The starting design was an antibody Fv directed at a DUF2188 domain-containing protein from Rhodococcus. All structures and effects on binding described here were computed, and none was measured in an experiment.

Target sequence: MSRKAIHVVPSADGWAARRPNAQRSSGNASTQAEAMKIARRVLGNDGGGEMRIHRPNGQMRAADTIAPGNDPRKSKG

Starting Fv: VH: EVQLVESGGNLVQPGGSLRLSCEVSGFTVSSYAMSWVRQAPGQGLEWLSIIYFYGDTSYAESVKDRFTISRPDSKNTLYLQMNSLRAEDTGTYFCARGLSPYRATMAVWGQGTTVTVSS VL: DIQMTQSPSSLSASVGDRVTITCQASQDIDDDLNWYQQKPGKAPKLLIYGASNLHTGVSSKFSGSGSGTHFTLTISSLQPEDIATYYCQQDNDRPFSFGGGTKVEIK

Co-folded model of the target and the binder:
Amino acid sequence: MSRKAIHVVPSADGWAARRPNAQRSSGNASTQAEAMKIARRVLGNDGGGEMRIHRPNGQMRAADTIAPGNDPRKSKG
Amino acid sequence: EVQLVESGGNLVQPGGSLRLSCEVSGFTVSSYAMSWVRQAPGQGLEWLSIIYFYGDTSYAESVKDRFTISRPDSKNTLYLQMNSLRAEDTGTYFCARGLSPYRATMAVWGQGTTVTVSS
Amino acid sequence: DIQMTQSPSSLSASVGDRVTITCQASQDIDDDLNWYQQKPGKAPKLLIYGASNLHTGVSSKFSGSGSGTHFTLTISSLQPEDIATYYCQQDNDRPFSFGGGTKVEIK
């Protein structure tokens, strides 16, 4: 099953949760930890996926699998 | 072949403005993190700014609000707009490309262009 | 902001000598430490990234080590082509600050 991904990456105001190819971030935060919370919430609401965490220099530091939540969009069929 | 070529360095008076260009070849400028670094005469290297491949920017406090990094898609060129120039902005300015799309480590450098701010 | 203190500021050594340059960070930067070589009149060149990874095309005479706050660059056998100034740089947090440089000369 193909899962969606969100990158937790550096931004001008600290950190951002960004989907691949998204024009806008899914959310911004002053800390990496808060951006990770945003990423978990968004992925969980969208059927789960992978959270990819980057250092300020861009190096991928970690990847977490996020379990699906009860996403009305997925259950609506 | 990957190449970066800076231009636009000149003699300017304090308070003036200058735009530096970094023409790239062998890659698409928007596919990598791109950075500006400067070096005052006889001094060390000073990191100035980055634009990540996804478009976010960051600046050193010494140039924040005076300098703007940009990379218009139509030109395959990185720019540094420098306003309100000061004597301490005198130096050689280098552009650099990241090691990979996400990794911003400055792996490829241009030759530099010299800016002199003097009355 | 993370300050990088590099030592020595200059050194002079004989051909064939092993040279060690050190870099101290004002806070823990994990292994987010890069080393650059700058020959007179030239642009900097990346030697080592992530504290110990040799960049493609760089001679294996260069090696890096360290983590946390203390880092070293070693030149195993100094040669005339190694006359340069060497800079460390942290990229753990912005601004990505450089050390003050170490000017290496041959006696």

Binder residues carry the prefix H: or L: for the heavy or light chain and are numbered sequentially along each, not by an antibody convention. Residues without a prefix belong to the target.

The Fv bridged two neighbouring patches. On the first, H:Y52, H:Y54 and H:D56 of CDR-H2 met the strand residues V9, P10 and R18 and the loop at S11, whose backbone also bonded to L:R94. The second was the loop from R55 to Q59, held between CDR-H3 and the light chain, with L:D31 and L:D32 paired to R55 and L:D91 bonded to N57. Between the patches, H:Y102 rested against H7 and H54.

Each variant was compared with the template, the best-ranked design at that point.

## Variant 1: H:S58N

H:S58N was predicted to be tolerated, leaving the rank about the same. The serine, in CDR-H2, had no lasting contact with the target, and the longer asparagine only grazed A12. The starting design remained the template.

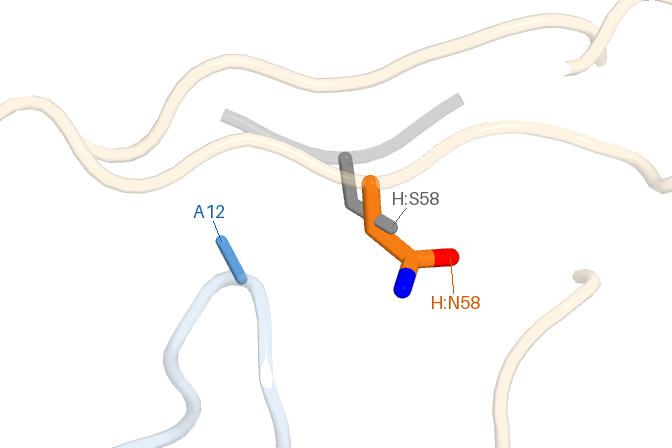
H:S58N beside target A12, with the old side chain in gray, the new one in orange and the target in blue. Only one of the repeated predictions is pictured each time, with dashes for its possible hydrogen bonds; a bond that most other predictions lack is treated as absent in the text.

## Variant 2: H:R103L

With H:R103L, predicted affinity hardly moved. The CDR-H3 arginine had lain against Q59, and leucine did likewise while also reaching G58. The positive charge therefore seemed dispensable, but the substitution was not kept.

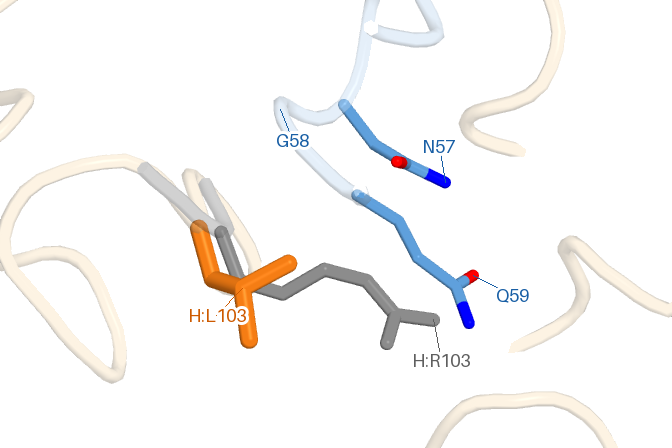
H:R103L with target N57, G58 and Q59.

## Variant 3: H:D56N

H:D56N ranked worse and was dropped. The aspartate had touched S11 and formed a salt bridge with R18, which a neutral amide cannot reproduce. Loss of that pairing was a plausible cause, although the variant could not be placed reliably on the target.

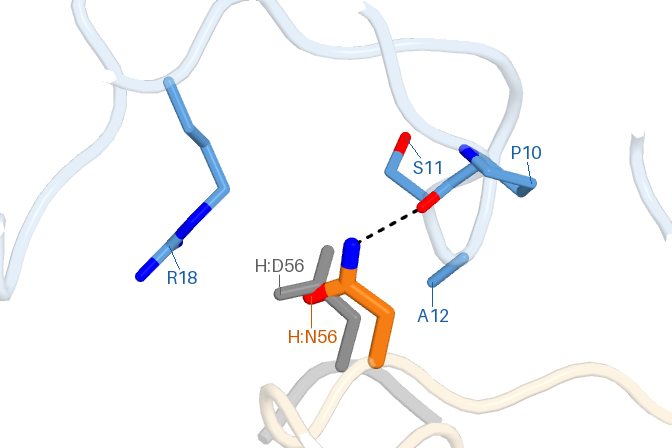
H:D56N with target P10, S11, A12 and R18.

## Variant 4: L:D91S

Predicted affinity fell steeply with L:D91S. This CDR-L3 aspartate had nestled against N57, hydrogen bonding through both backbone and side chain. Serine may have been too short to engage the target's amide, but the modelled complex was too uncertain to show this. The aspartate stayed.

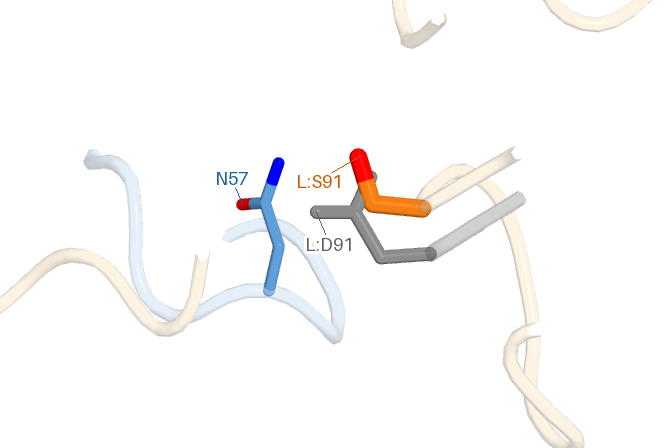
L:D91S with target N57.

## Variant 5: H:R103Y

H:R103Y was predicted to boost binding greatly and became the template. Tyrosine kept the contact with Q59 and extended it to N57. Elsewhere, H:Y102 gained contact with V9, while H:A104 no longer pressed against N57. Since leucine had made no difference, the likely advantage was a broad, flat ring lying along the loop's amide side chains.

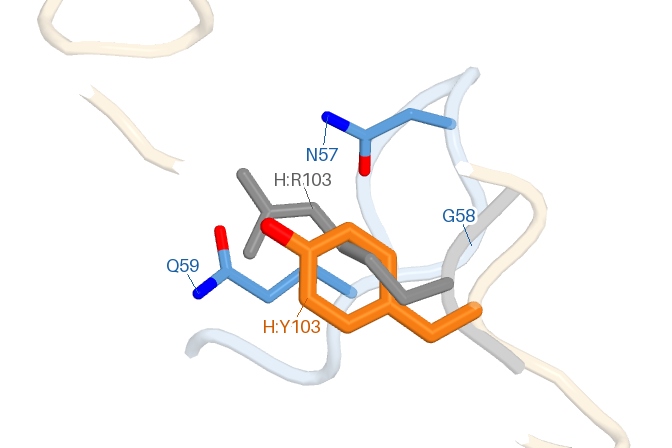
H:R103Y with target N57, G58 and Q59.

## Variant 6: H:A104T

H:A104T ranked better and was carried forward. Alanine at this CDR-H3 position had held N57 through a backbone-to-backbone hydrogen bond. Threonine preserved it, added a side-chain bond to the N57 backbone and fitted closely against that residue. These gains apparently outweighed the loss of the bond between H:Y52 and the P56 backbone.

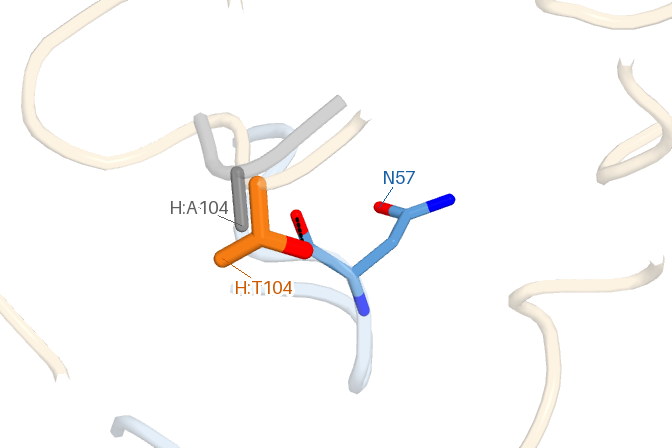
H:A104T with target N57.

## Variant 7: H:Y54F

H:Y54F was predicted to be severely damaging and was rejected. Phenylalanine still covered V9 and R18, and even reached H7, but lacked the hydroxyl that had bonded to the P10 backbone. H:D56 also lost a bond it had acquired to the A12 backbone, and H:Y102 left V9. The hydroxyl probably fixed the position of CDR-H2 on the strand.

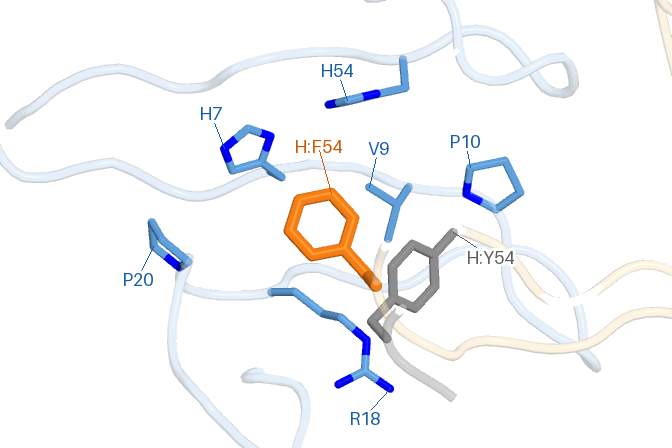
H:Y54F with target H7, V9, P10, R18, P20 and H54.

## Variant 8: H:Y103S

H:Y103S ranked far below the template. Where the ring had lain across N57 and Q59, serine merely brushed N57 and G58. A small hydroxyl-bearing side chain was evidently no substitute for that surface, and tyrosine was retained.

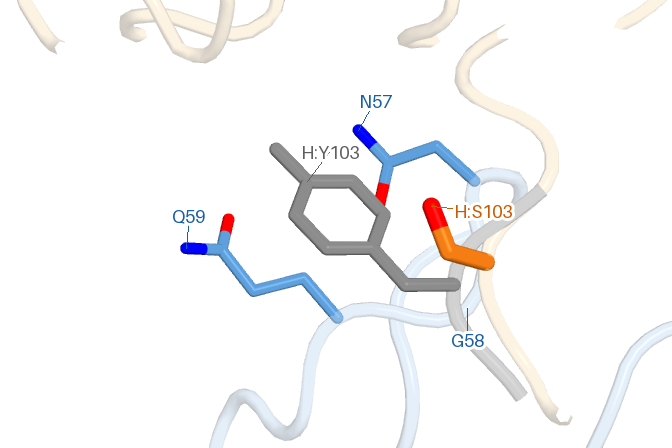
H:Y103S with target N57, G58 and Q59.

## Variant 9: H:S58N/L:F96W

Predicted affinity rose with H:S58N/L:F96W, and both substitutions entered the template. The asparagine now formed a hydrogen bond to the A12 backbone. In CDR-L3, the larger tryptophan ring extended phenylalanine's contact with P56 to N57. H:S58N alone had been neutral, but on an earlier template and without this bond, so the gain could not be assigned to either change.

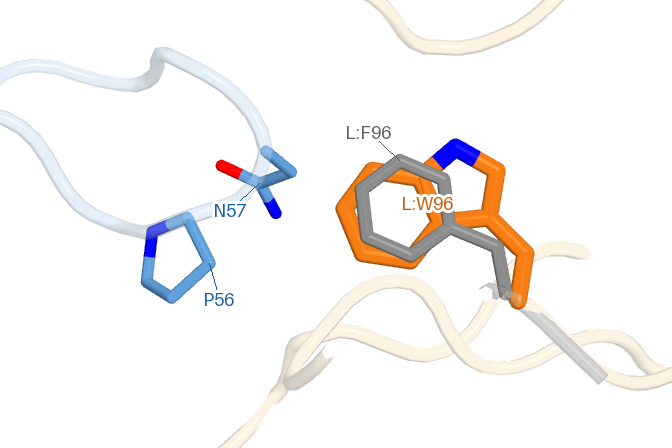
L:F96W with target P56 and N57.

## Variant 10: H:Y54G

H:Y54G was predicted to diminish binding sharply and was discarded. Glycine gave up the contact with V9 and the bond to P10, keeping only a glancing touch on R18. H:Y52 also came away from P10, and the H:D56 salt bridge to R18 broke, suggesting that the tyrosine supported its neighbours.

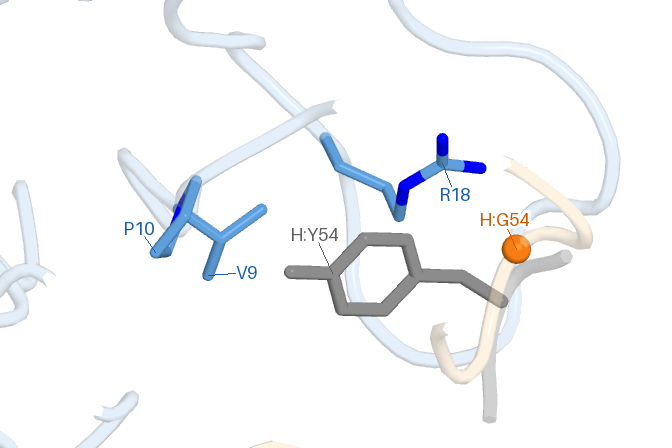
H:Y54G with target V9, P10 and R18.

## Variant 11: H:D56N/L:D32S

The pair H:D56N/L:D32S ranked much worse and was not adopted. H:N56 still touched S11 but lost the links to R18 and A12. In CDR-L1, serine offered R55 a hydrogen bond in place of a salt bridge and released N57. L:D30 stepped in to pair with R55, yet removing an acid from each patch probably cost more than this recovered.

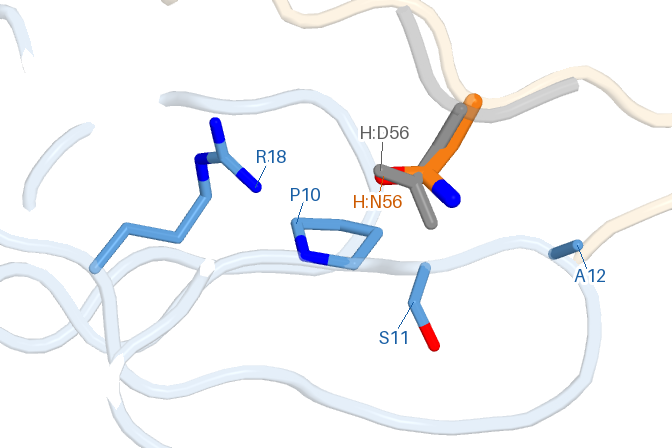
H:D56N with target P10, S11, A12 and R18.

## Variant 12: H:N58Y/H:T105L

H:N58Y/H:T105L was predicted to be tolerated, with no clear gain, and the template stood. Tyrosine gave up the bond to A12 and only skimmed that residue. At H:105 in CDR-H3, leucine was as marginal to N57 as threonine had been. Both positions appeared peripheral.

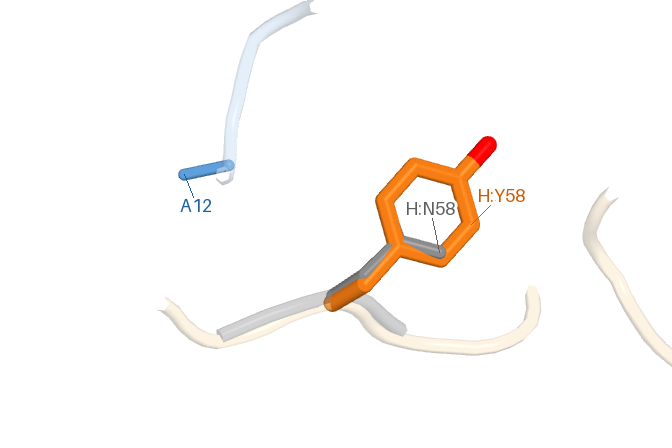
H:N58Y with target A12.

## Variant 13: H:D56S/L:D32K

Predicted affinity dropped heavily with H:D56S/L:D32K, which was set aside. Serine kept only the S11 contact, abandoning R18 and A12. Lysine bonded to Q59 but put a positive charge beside R55, which exchanged L:D31 for L:D30 as a partner. Repulsion and lost salt bridges were both likely contributors, though their shares could not be separated.

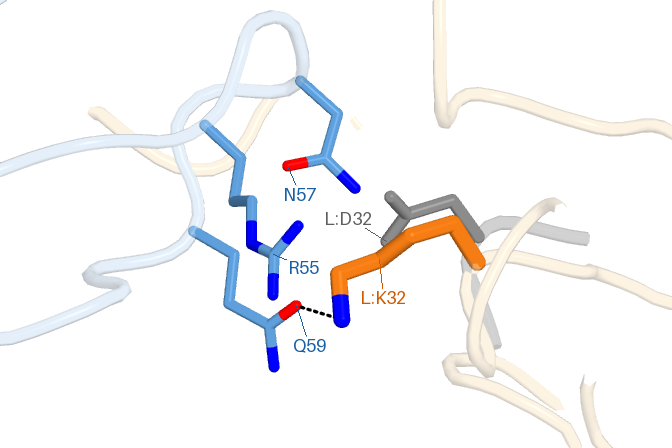
L:D32K with target R55, N57 and Q59.

## Variant 14: L:R94H

L:R94H was predicted to be highly damaging. The CDR-L3 arginine had bonded to the backbone of S11 and G14, whereas histidine made no persistent contact, and H:N58 lost its bond to A12. Arginine's reach and hydrogen-bond donors seemed well matched to this loop's backbone, and it was kept.

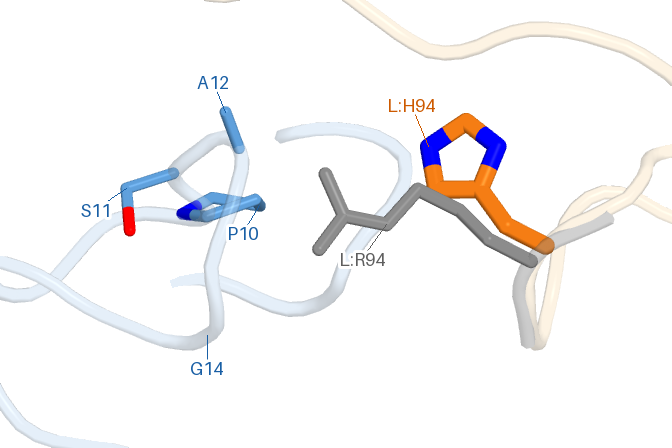
L:R94H with target P10, S11, A12 and G14.

## Variant 15: H:Y103L/H:T104N

H:Y103L/H:T104N ranked far worse and went no further. Asparagine made the same kinds of contact with N57 as threonine, while leucine kept Q59 but lost N57. That pointed toward the missing ring, in line with earlier variants, although a cost from the asparagine could not be excluded.

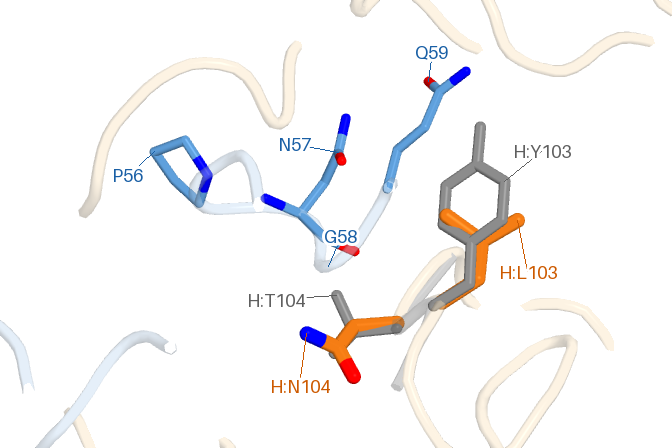
H:Y103L/H:T104N with target P56, N57, G58 and Q59.

## Variant 16: L:W96L

With L:W96L, predicted affinity fell. Leucine held neither P56 nor N57, and L:D91 lost its backbone bond to N57. An aromatic face, well suited to lying against proline, appeared to matter more than hydrophobicity alone. Tryptophan remained.

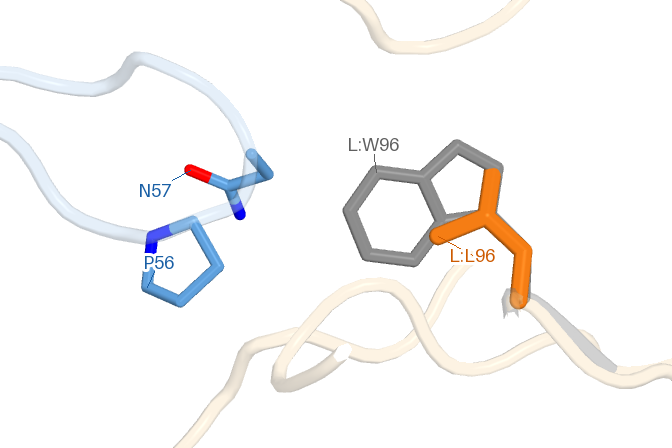
L:W96L with target P56 and N57.

## Variant 17: H:Y103G

H:Y103G was predicted to diminish binding and was not retained. Like serine, glycine replaced the ring's hold on N57 and Q59 with faint contact at N57 and G58. The penalty was milder than for serine on the earlier template, a difference the contacts did not explain.

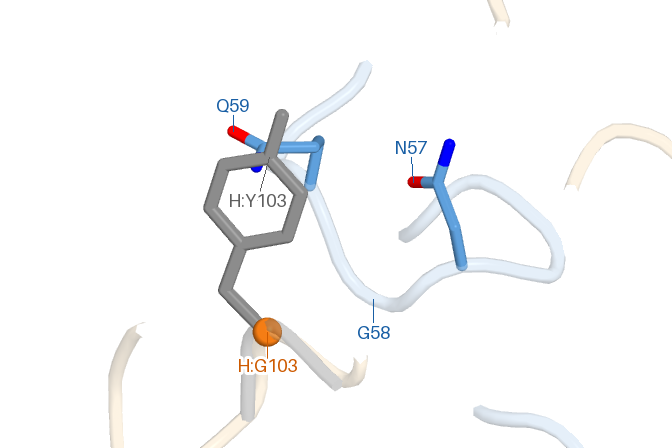
H:Y103G with target N57, G58 and Q59.

## Variant 18: L:D32Y

L:D32Y ranked below the template and was rejected. Tyrosine lay against R55 and N57 and bonded to R61, while L:N92 gained a bond to R55. However, the salt bridges from L:D32 and L:D31 disappeared, as did the hydrogen bond from L:D32 to N57. Added surface apparently could not replace charge pairing here.

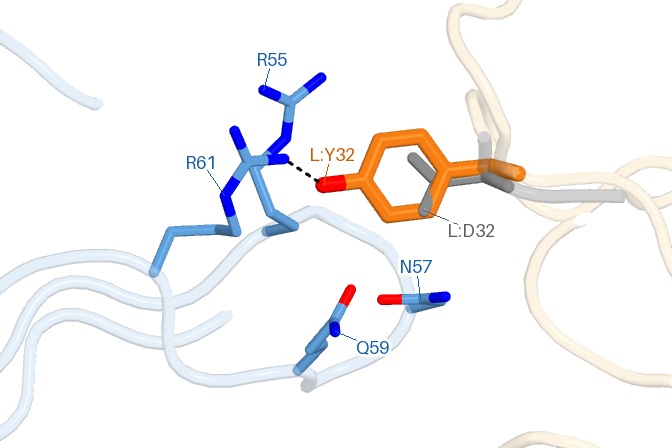
L:D32Y with target R55, N57, Q59 and R61.

## The resulting design

The best design overall was variant 9, carrying H:S58N/H:R103Y/H:A104T/L:F96W. It ranked far better than the start, and its interface was modelled with confidence.

Final Fv: VH: EVQLVESGGNLVQPGGSLRLSCEVSGFTVSSYAMSWVRQAPGQGLEWLSIIYFYGDTNYAESVKDRFTISRPDSKNTLYLQMNSLRAEDTGTYFCARGLSPYYTTMAVWGQGTTVTVSS VL: DIQMTQSPSSLSASVGDRVTITCQASQDIDDDLNWYQQKPGKAPKLLIYGASNLHTGVSSKFSGSGSGTHFTLTISSLQPEDIATYYCQQDNDRPWSFGGGTKVEIK

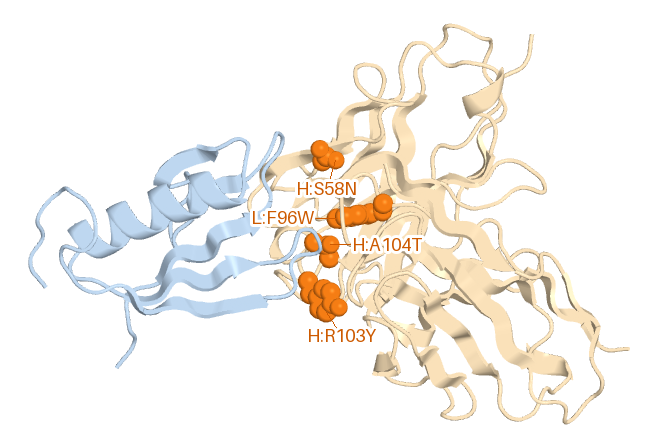
The whole final complex, with the target in pale blue, the binder in pale orange and the side chains that differ from the start as orange spheres.

## What the target wanted from a binder

The predictions favored enclosing N57 and its loop with tyrosine at H:103, threonine at H:104, aspartate at L:91 and a large aromatic ring at L:96, against P56. On the other patch they favored tyrosine at H:54, with its hydroxyl bonded to the P10 backbone, and arginine at L:94, reaching the backbone of S11 and G14. The target's arginines were best met by acids, H:D56 for R18 and L:D32, alongside L:D31, for R55. H:Y52 and H:Y102 also contributed contacts but were never varied, while H:58 and H:105 appeared permissive.

The changes to avoid, according to the same predictions, were neutralizing or reversing the charges facing R18 and R55, shortening L:D91 or L:R94, removing the H:Y54 hydroxyl, and replacing the rings at H:54, H:103 or L:96 with small or aliphatic side chains.